Substitutions in a minibinder against an Amborella dioxygenase domain protein

The target was an isopenicillin N synthase-like Fe(2+) 2OG dioxygenase domain-containing protein from Amborella trichopoda, possibly a single domain of it. The site consisted mainly of β-strands rich in nonpolar residues, together with the adjoining loops. All structures and outcomes described here were computed by a predictive model, and no binding was measured.

Target sequence: MVLGKGWHADISALTLLAQIQPSGLEIRGQDNEWIKAKSIPHSFTIQIGDLMEGYTNGLYKSVENRVVVSGKKEMYSVALAFVSAIEATVQPLPDLVNEQNPAKYEPFNYGNFYRVRRLSNCVKLASENDIVTIHTFKKPTTPAPTAAATVAA

Starting binder, 65 residues: MDVEVFFDEELGEWMVYLSPEMRRAHDESQRLLNGGLSDMRVEVLLIDHSSPHPEEIPLRLAPPR

This is the structural model for those sequences.
Amino acid sequence: MVLGKGWHADISALTLLAQIQPSGLEIRGQDNEWIKAKSIPHSFTIQIGDLMEGYTNGLYKSVENRVVVSGKKEMYSVALAFVSAIEATVQPLPDLVNEQNPAKYEPFNYGNFYRVRRLSNCVKLASENDIVTIHTFKKPTTPAPTAAATVAA
Amino acid sequence: MDVEVFFDEELGEWMVYLSPEMRRAHDESQRLLNGGLSDMRVEVLLIDHSSPHPEEIPLRLAPPR
Repeated sequence: MVLGKGWHADISALTLLAQIQPSGLEIRGQDNEWIKAKSIPHSFTIQIGDLMEGYTNGLYKSVENRVVVSGKKEMYSVALAFVSAIEATVQPLPDLVNEQNPAKYEPFNYGNFYRVRRLSNCVKLASENDIVTIHTFKKPTTPAPTAAATVAA
Repeated sequence: MDVEVFFDEELGEWMVYLSPEMRRAHDESQRLLNGGLSDMRVEVLLIDHSSPHPEEIPLRLAPPR
């Protein structure tokens, strides 16, 4: 039996996990395959979260992760999470935005993001697509305008 | 010494003694954040992986023992 959370992306910019009992942590790779993180004694697992993707304009992507729990043991860990202040506005850092790399994310308030994410988890959404993540704030990609883009239609 | 989590009745808060390596990671990270990124901070969390919706409980650092 698998106990533990389903997959999710961390809210933080970075999460440092210690205290992972036999390697139950899995990371979703770019090919959508789950990769088992090896448990190395006295080490940290470092995970990139939603804030990092937002601040870096997508240069570093938030990773989806899960913990597969074996048996009936309680499994817990203590983590260091790098987060923003409640009042912070999260948006791509100015040094990472220019004409060739425009901002890809809408600005948002961290405190509101945190609150909405926690509420999504509490109501037991039917699909992971209902969970608010950094992708909620991604700007739509717009095809390059043609000469007709000057048309008011 | 391992990580130790406890509830402080006087403060009404969950507290933690971090291992030496975790304390160093915390302190160094906070120092770097103070030097560069906007209003970022390090939060210490207890994560219970035993449920389908893991609960994350903020922990307050206890003074070094």

In the starting model, the binder's third strand and its flanking loops formed backbone hydrogen bonds along the target segment from Met75 to Ala85. The binder's helix lay alongside, placing Met22 against target Ala18, Phe44, Val78 and Leu80. Each variant was compared with its parent, the best design up to that point.

The variant V5A/V44F/E56R was strongly disfavored by the calculation. In the parent, binder Val5 grazed target Val78, Val44 rested on target Leu80, and Glu56 formed a salt bridge with target Lys5. The variant could not be placed reliably on the target. A phenyl ring may have crowded the paired strands, and arginine may have repelled the lysine, but these effects were not separated.

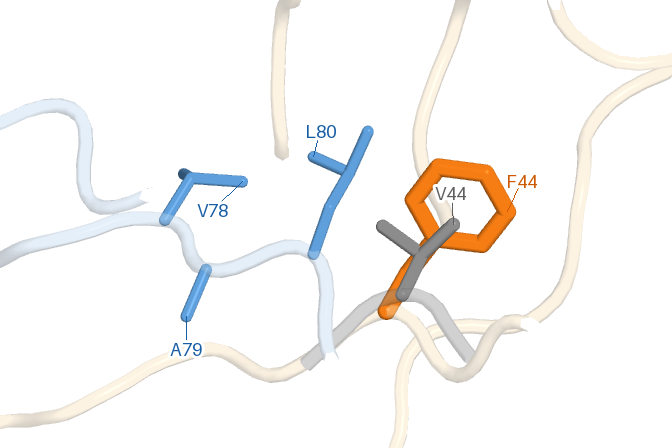
V44F near target Val78, Ala79 and Leu80, with the old side chain in gray, the new one in orange and target residues in blue. Throughout, dashed lines are the polar contacts of just the one model drawn; only those that persist from model to model count as bonds in the text.

Predicted affinity decreased with L18M/S50A/L59M. Binder Ser50 had hydrogen-bonded to the backbone of target Met75, whereas alanine, lacking a hydroxyl, made only marginal contacts. Binder Met59 preserved the contact with target Val78, and the light contact at position 18 moved from target Val78 to Leu80. The lost hydrogen bond may have contributed, as may a new approach of binder Glu56 to the like-charged target Asp10.

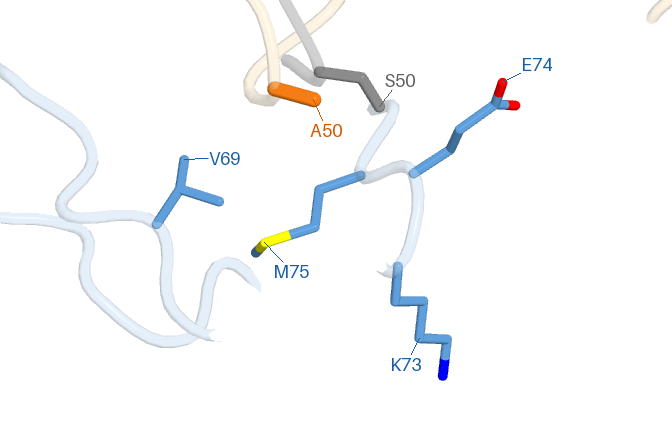
S50A beside target Val69, Lys73, Glu74 and Met75.

D48P/S51G was predicted to be tolerated, without a gain, and was not retained. Binder position 48 remained at the fringe of target Met75 and Tyr76, and Gly51 gave up only a faint contact with target Gly4. Neither original side chain appeared to contribute much in this parent.

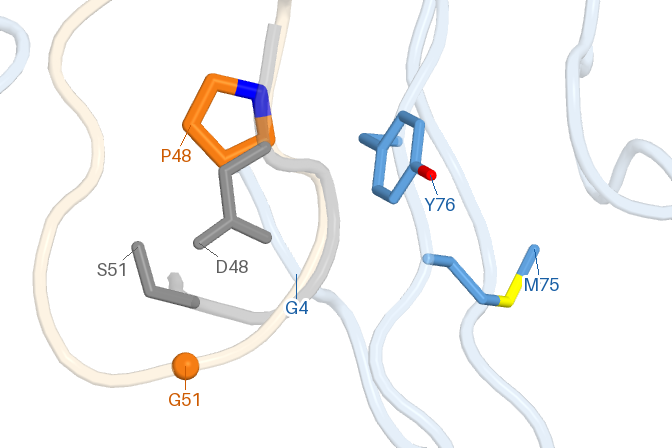
D48P and S51G with target Gly4, Met75 and Tyr76.

M22L/S50P/S51L was much less likely to bind, by the model, and no dependable complex was obtained. Branched leucine may have fitted poorly where flexible Met22 had reached among target Ala18, Phe44, Val78 and Leu80. Proline also restricts the backbone and cannot donate the hydrogen bond that Ser50 had made to target Met75, so the cause remained ambiguous.

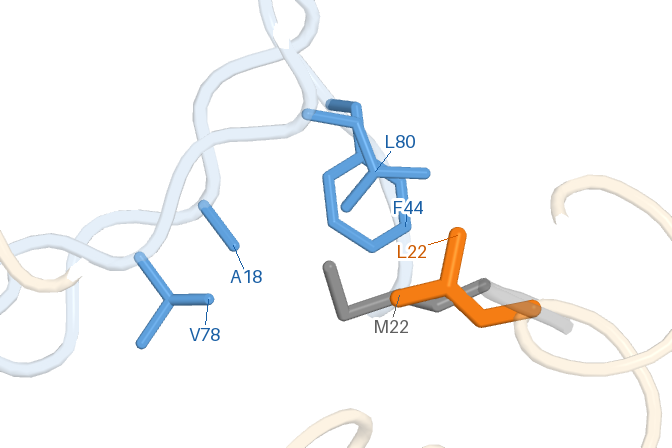
M22L among target Ala18, Phe44, Val78 and Leu80.

M22E/L46V was expected to reduce affinity sharply. The variant had no well-defined position on the target. Glutamate introduced a charge where binder Met22 had occupied a nonpolar patch, and burying a carboxylate without a partner is generally costly. Shortening binder Leu46, which had leaned on target Tyr76, could have added to the loss.

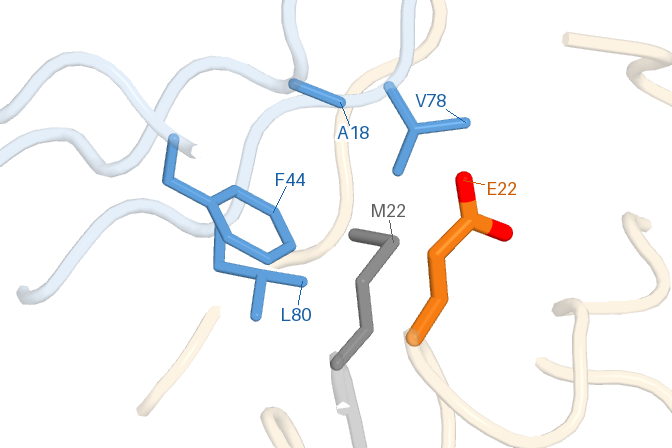
M22E with target Ala18, Phe44, Val78 and Leu80.

The calculation disfavored M22Y/R41V. Binder Tyr22 kept contact with target Ala18 and Phe44, reached His42 and hydrogen-bonded to the Ser43 backbone, but it no longer covered Val78 or Leu80. Binder Val41 retained the backbone bond to target Val83 while losing arginine's packing against it. The new interactions, including those of binder Asp2 with target His42, apparently did not make up for the nonpolar contact lost along the strand.

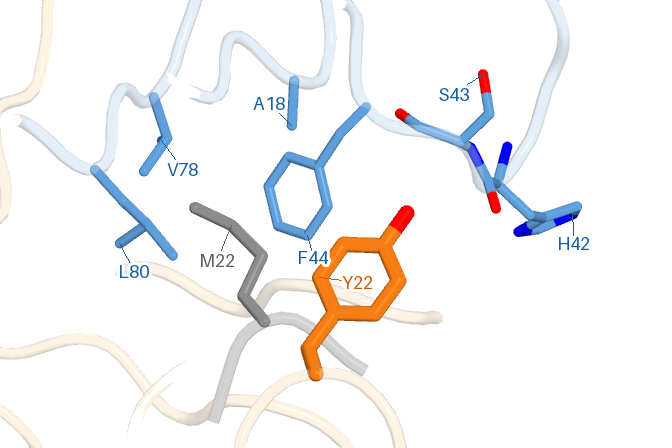
M22Y with target Ala18, His42, Ser43, Phe44, Val78 and Leu80.

E43P/S50T was predicted to be severely damaging. Binder Pro43 still made a backbone hydrogen bond with target Ala81 and contacted Val83, while Thr50 lay against target Glu74 instead of bonding to Met75. Packing was also lost between binder Met22 and target Leu80, and between binder Arg41 and target Val83. Proline lacks an amide hydrogen and suits β-strands poorly, so it may have strained the pairing, although its effect was not isolated.

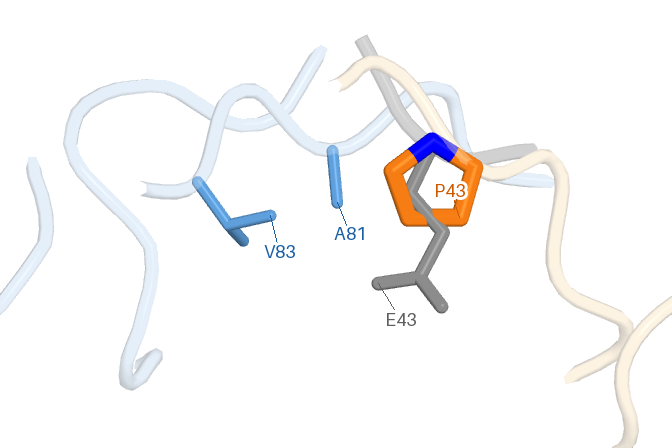
E43P opposite target Ala81 and Val83.

With L33Y/H53F, predicted affinity increased greatly, and this variant became the parent. Binder Leu33 had rested on target Phe82, whereas Tyr33 only brushed Ala85. At binder position 53, the contact moved from target Lys124 to Asn121. Elsewhere, binder Asp2 gained a hydrogen bond to target His42, Arg41 reached target Ser84, and binder Leu18 replaced His26 against target Leu80. These scattered changes suggested that the binder had settled differently, but the contacts of the substituted residues did not explain so large a gain.

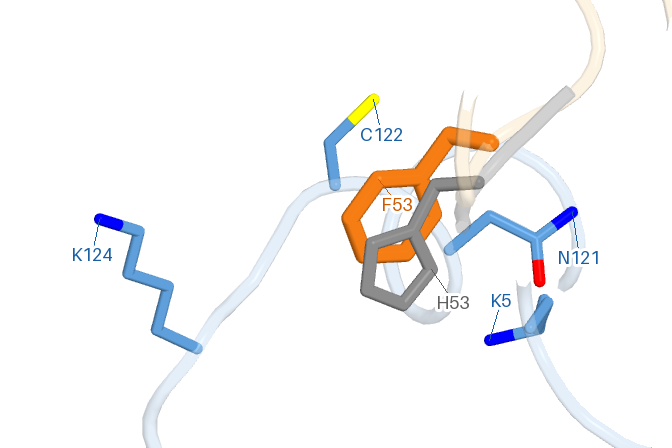
H53F with target Lys5, Asn121, Cys122 and Lys124.

D39Y/E43K made binding far less likely, by the model, and left the binder's placement uncertain. In the parent, binder Asp39 and Glu43 had formed backbone hydrogen bonds with target Ala85 and Ala81, respectively, and Glu43 also lay against target Val83. Such bonds do not require a particular side chain, so the added bulk or the charge reversal may have acted indirectly.

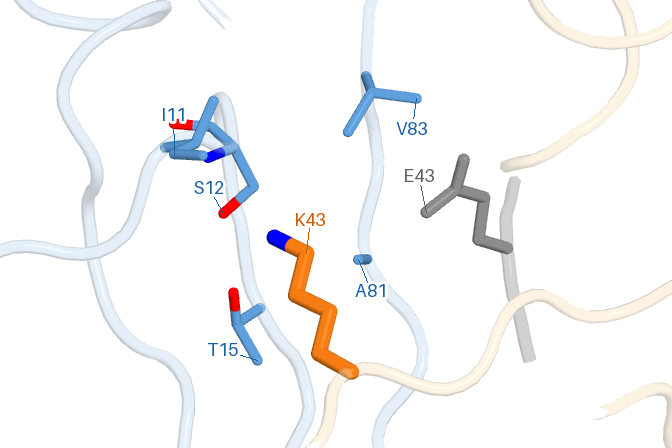
E43K, with the variant superimposed on the parent's pose, near target Ile11, Ser12, Thr15, Ala81 and Val83.

D39N/L59H was expected to reduce affinity. Binder Asn39 kept the backbone bond to target Ala85, but the more polar His59 lost leucine's contact with target Val78. Binder Leu18, Glu21 and Met22 also lost contact with target Leu80, Phe44 and Leu16, respectively. New packing by other residues against target Phe44 and Tyr76 seemed insufficient to compensate.

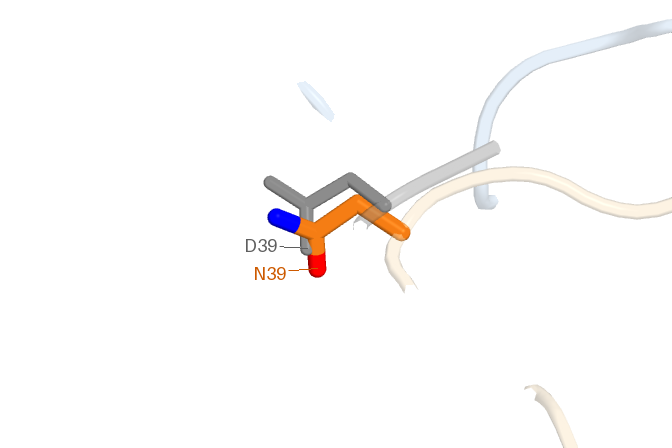
D39N, with no target residue near enough to be shown.

R24K/D48N left predicted affinity essentially unchanged, and the parent was kept. Binder position 24 made no persistent target contact as either arginine or lysine, and Asn48 lay against target Tyr76 as aspartate had. A negative charge at position 48 therefore seemed unnecessary.

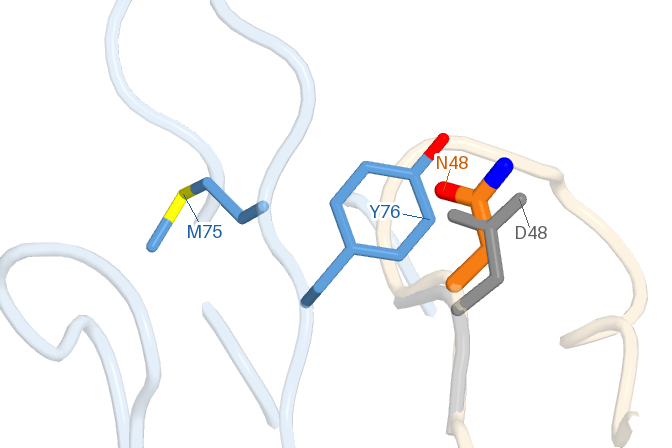
D48N beside target Met75 and Tyr76.

A25I/H49M was favored by the calculation and was carried forward. Binder Ala25 had only skimmed target Leu16 and Phe82, whereas the larger isoleucine sat firmly against Leu16 and Phe44. Binder Met49 gave up histidine's hydrogen bond to target Ser77 but kept the backbone bond to Met75 and the existing packing, extending it to target Ser23, Leu25 and Ser77. Fuller nonpolar coverage at either position or both plausibly outweighed the losses, which included the backbone bond between binder Asp39 and target Ala85.

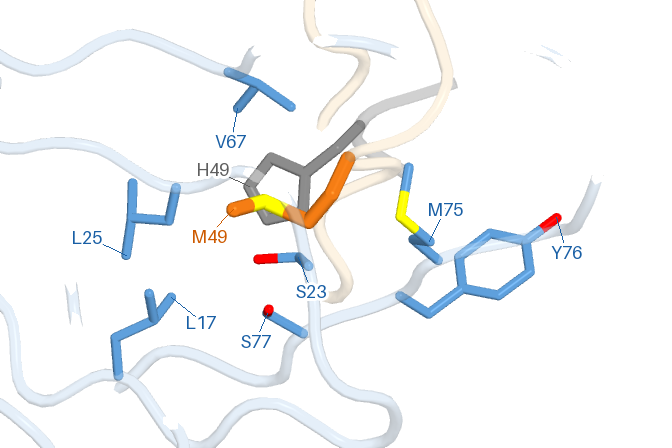
H49M among target Leu17, Ser23, Leu25, Val67, Met75, Tyr76 and Ser77.

Predicted affinity fell with Y17R/R24A/E55R. None of these binder positions engaged the target steadily, before or after substitution. Binder Leu59 lost contact with target Val78, while Ser50 and Pro52 gained interactions with target Met75 and Val69, respectively. The contacts offered no clear explanation for the decline.

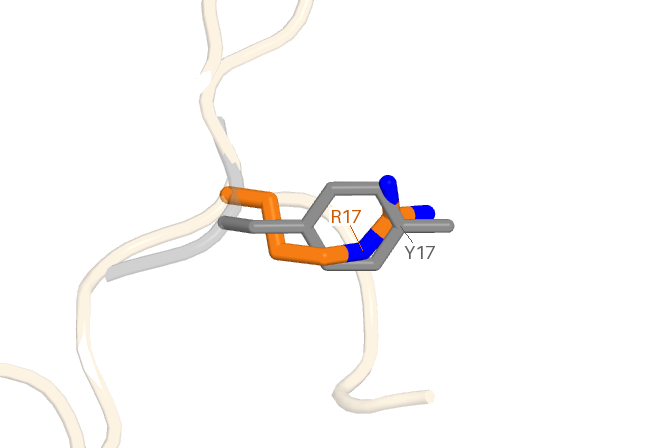
Y17R, with no target residue within drawing distance.

M49R/S50N was predicted to be damaging. Binder Arg49 kept the backbone bond to target Met75, reached Leu17 and hydrogen-bonded to Asn65, but it lost methionine's contacts with target Ser23, Leu25, Tyr76 and Ser77. Binder Asn50 added hydrogen bonds to the backbone of target Lys73 and Met75, while binder Leu18 withdrew from target Leu80. The added polar bonds probably did not repay the lost packing and the cost of partly burying a charge.

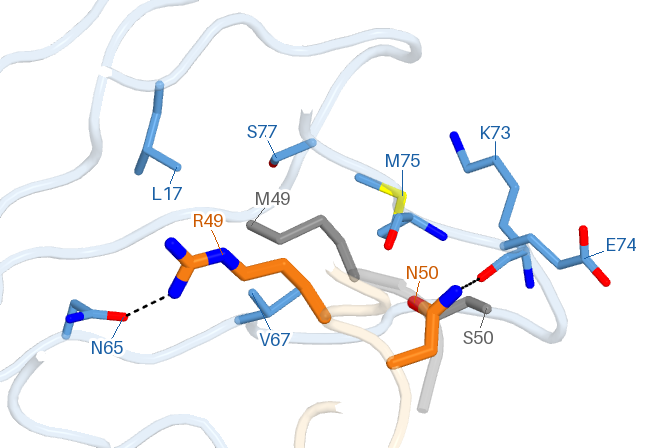
M49R and S50N with target Leu17, Asn65, Val67, Lys73, Glu74, Met75 and Ser77.

L46A/P52G caused a large decrease in predicted affinity. Binder Leu46 had been seated against target Tyr76, whereas alanine only grazed Ser77, and binder Asp48 also lost contact with that tyrosine. Position 52 made only glancing contacts in both designs. Uncovering the aromatic ring was one plausible cause, and loosening the binder loop by exchanging proline for glycine was another.

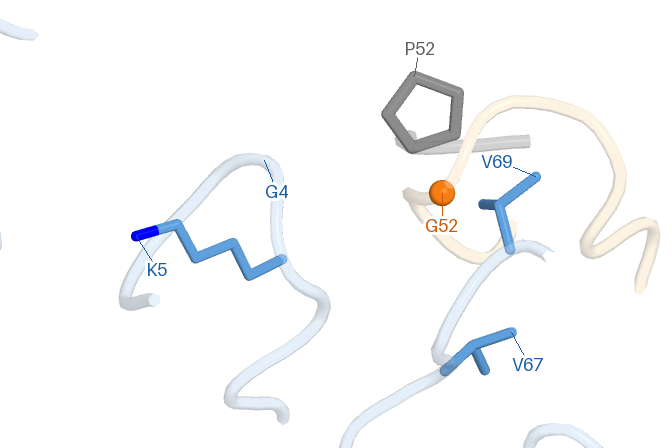
P52G near target Gly4, Lys5, Val67 and Val69.

V5A/F6W/E55R was expected to enhance affinity and became the parent. Binder Ala5 retained only a faint contact with target Ile20, and positions 6 and 55 had no lasting target contact in either design. Nearby, binder Asp2 engaged target His42 more fully and Val3 reached target Ala18, although binder Met49 and Leu59 lost some packing. The benefit was presumably indirect, perhaps through repositioning of the binder's first strand. V5A and E55R had each appeared in a disfavored variant, which showed how little a combined result can say about one substitution.

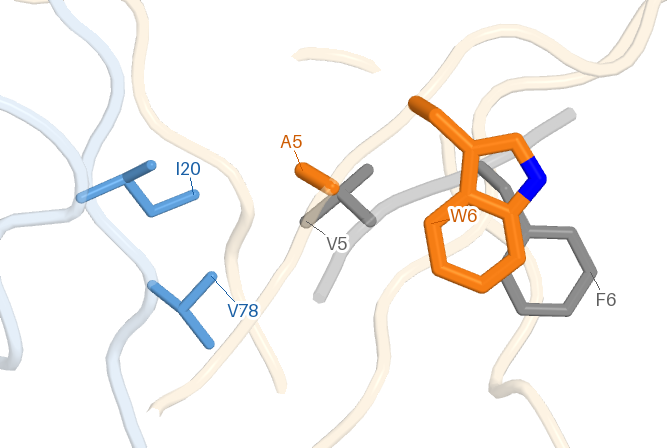
V5A and F6W with target Ile20 and Val78.

E21I/S51M was predicted to be neutral and was not adopted. Binder Ile21 touched target Phe44 more lightly than glutamate had, and Met51, like serine, stayed at the margin of target Val67 and Val69. Binder Met49 regained contact with target Val67 and Tyr76, while Ser50 lost its hydrogen bonds to the target backbone. These changes may have offset one another.

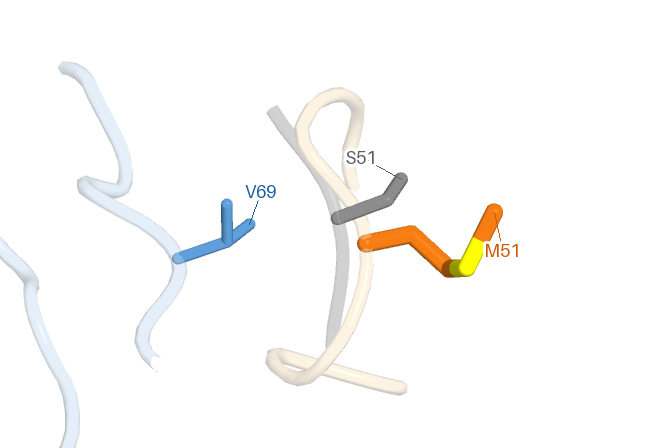
S51M beside target Val69.

The best design overall carried V5A, F6W, A25I, L33Y, H49M, H53F and E55R. By the model, it was much more likely to bind than the starting design, and its interface was predicted with confidence.

Final binder: MDVEAWFDEELGEWMVYLSPEMRRIHDESQRLYNGGLSDMRVEVLLIDMSSPFPREIPLRLAPPR

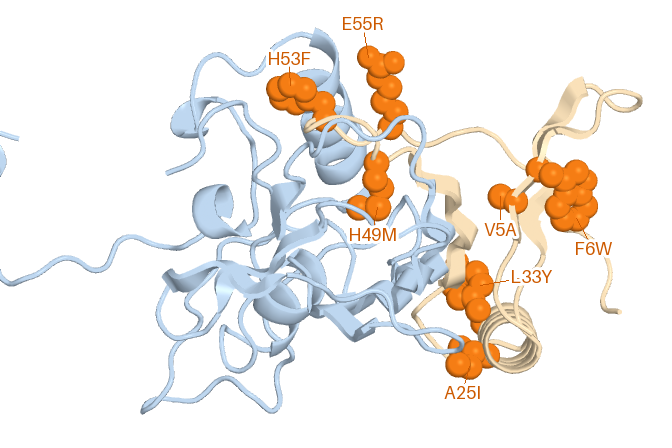
The final complex, with the target in pale blue, the binder in pale orange and the side chains that differ from the start as orange spheres.

Taken together, the predictions favored a binder that paired a strand with the target and covered the neighboring nonpolar surface. Binder positions 41, 43, 45, 47 and 49 supplied backbone hydrogen bonds to target Val83, Ala81, Ala79, Ser77 and Met75, respectively. Around this pairing, the preferred side chains were largely aliphatic: Met22 and Ile25 against target Phe44 and Leu80, Leu18 and Val44 against target Leu80, Leu46 against target Tyr76, and a flexible, uncharged Met49 reaching target Leu25. Polar residues served at the edges, where binder Asp2 bonded to target His42, Ser50 to the target backbone and Glu56 to target Arg118. The aromatic pair Tyr33 and Phe53 was favored jointly, as were Ala5, Trp6 and Arg55, without a clear explanation from their own contacts.

The calculations disfavored variants that replaced Met22, put arginine at 49, put proline or lysine at 43, enlarged Val44, shortened Leu46, put glycine at 52 or made position 59 polar. Each of these substitutions was made alongside others, so each is a suspected liability for predicted affinity. More generally, the predictions argued against giving up nonpolar packing at the center of the site in exchange for extra hydrogen bonds.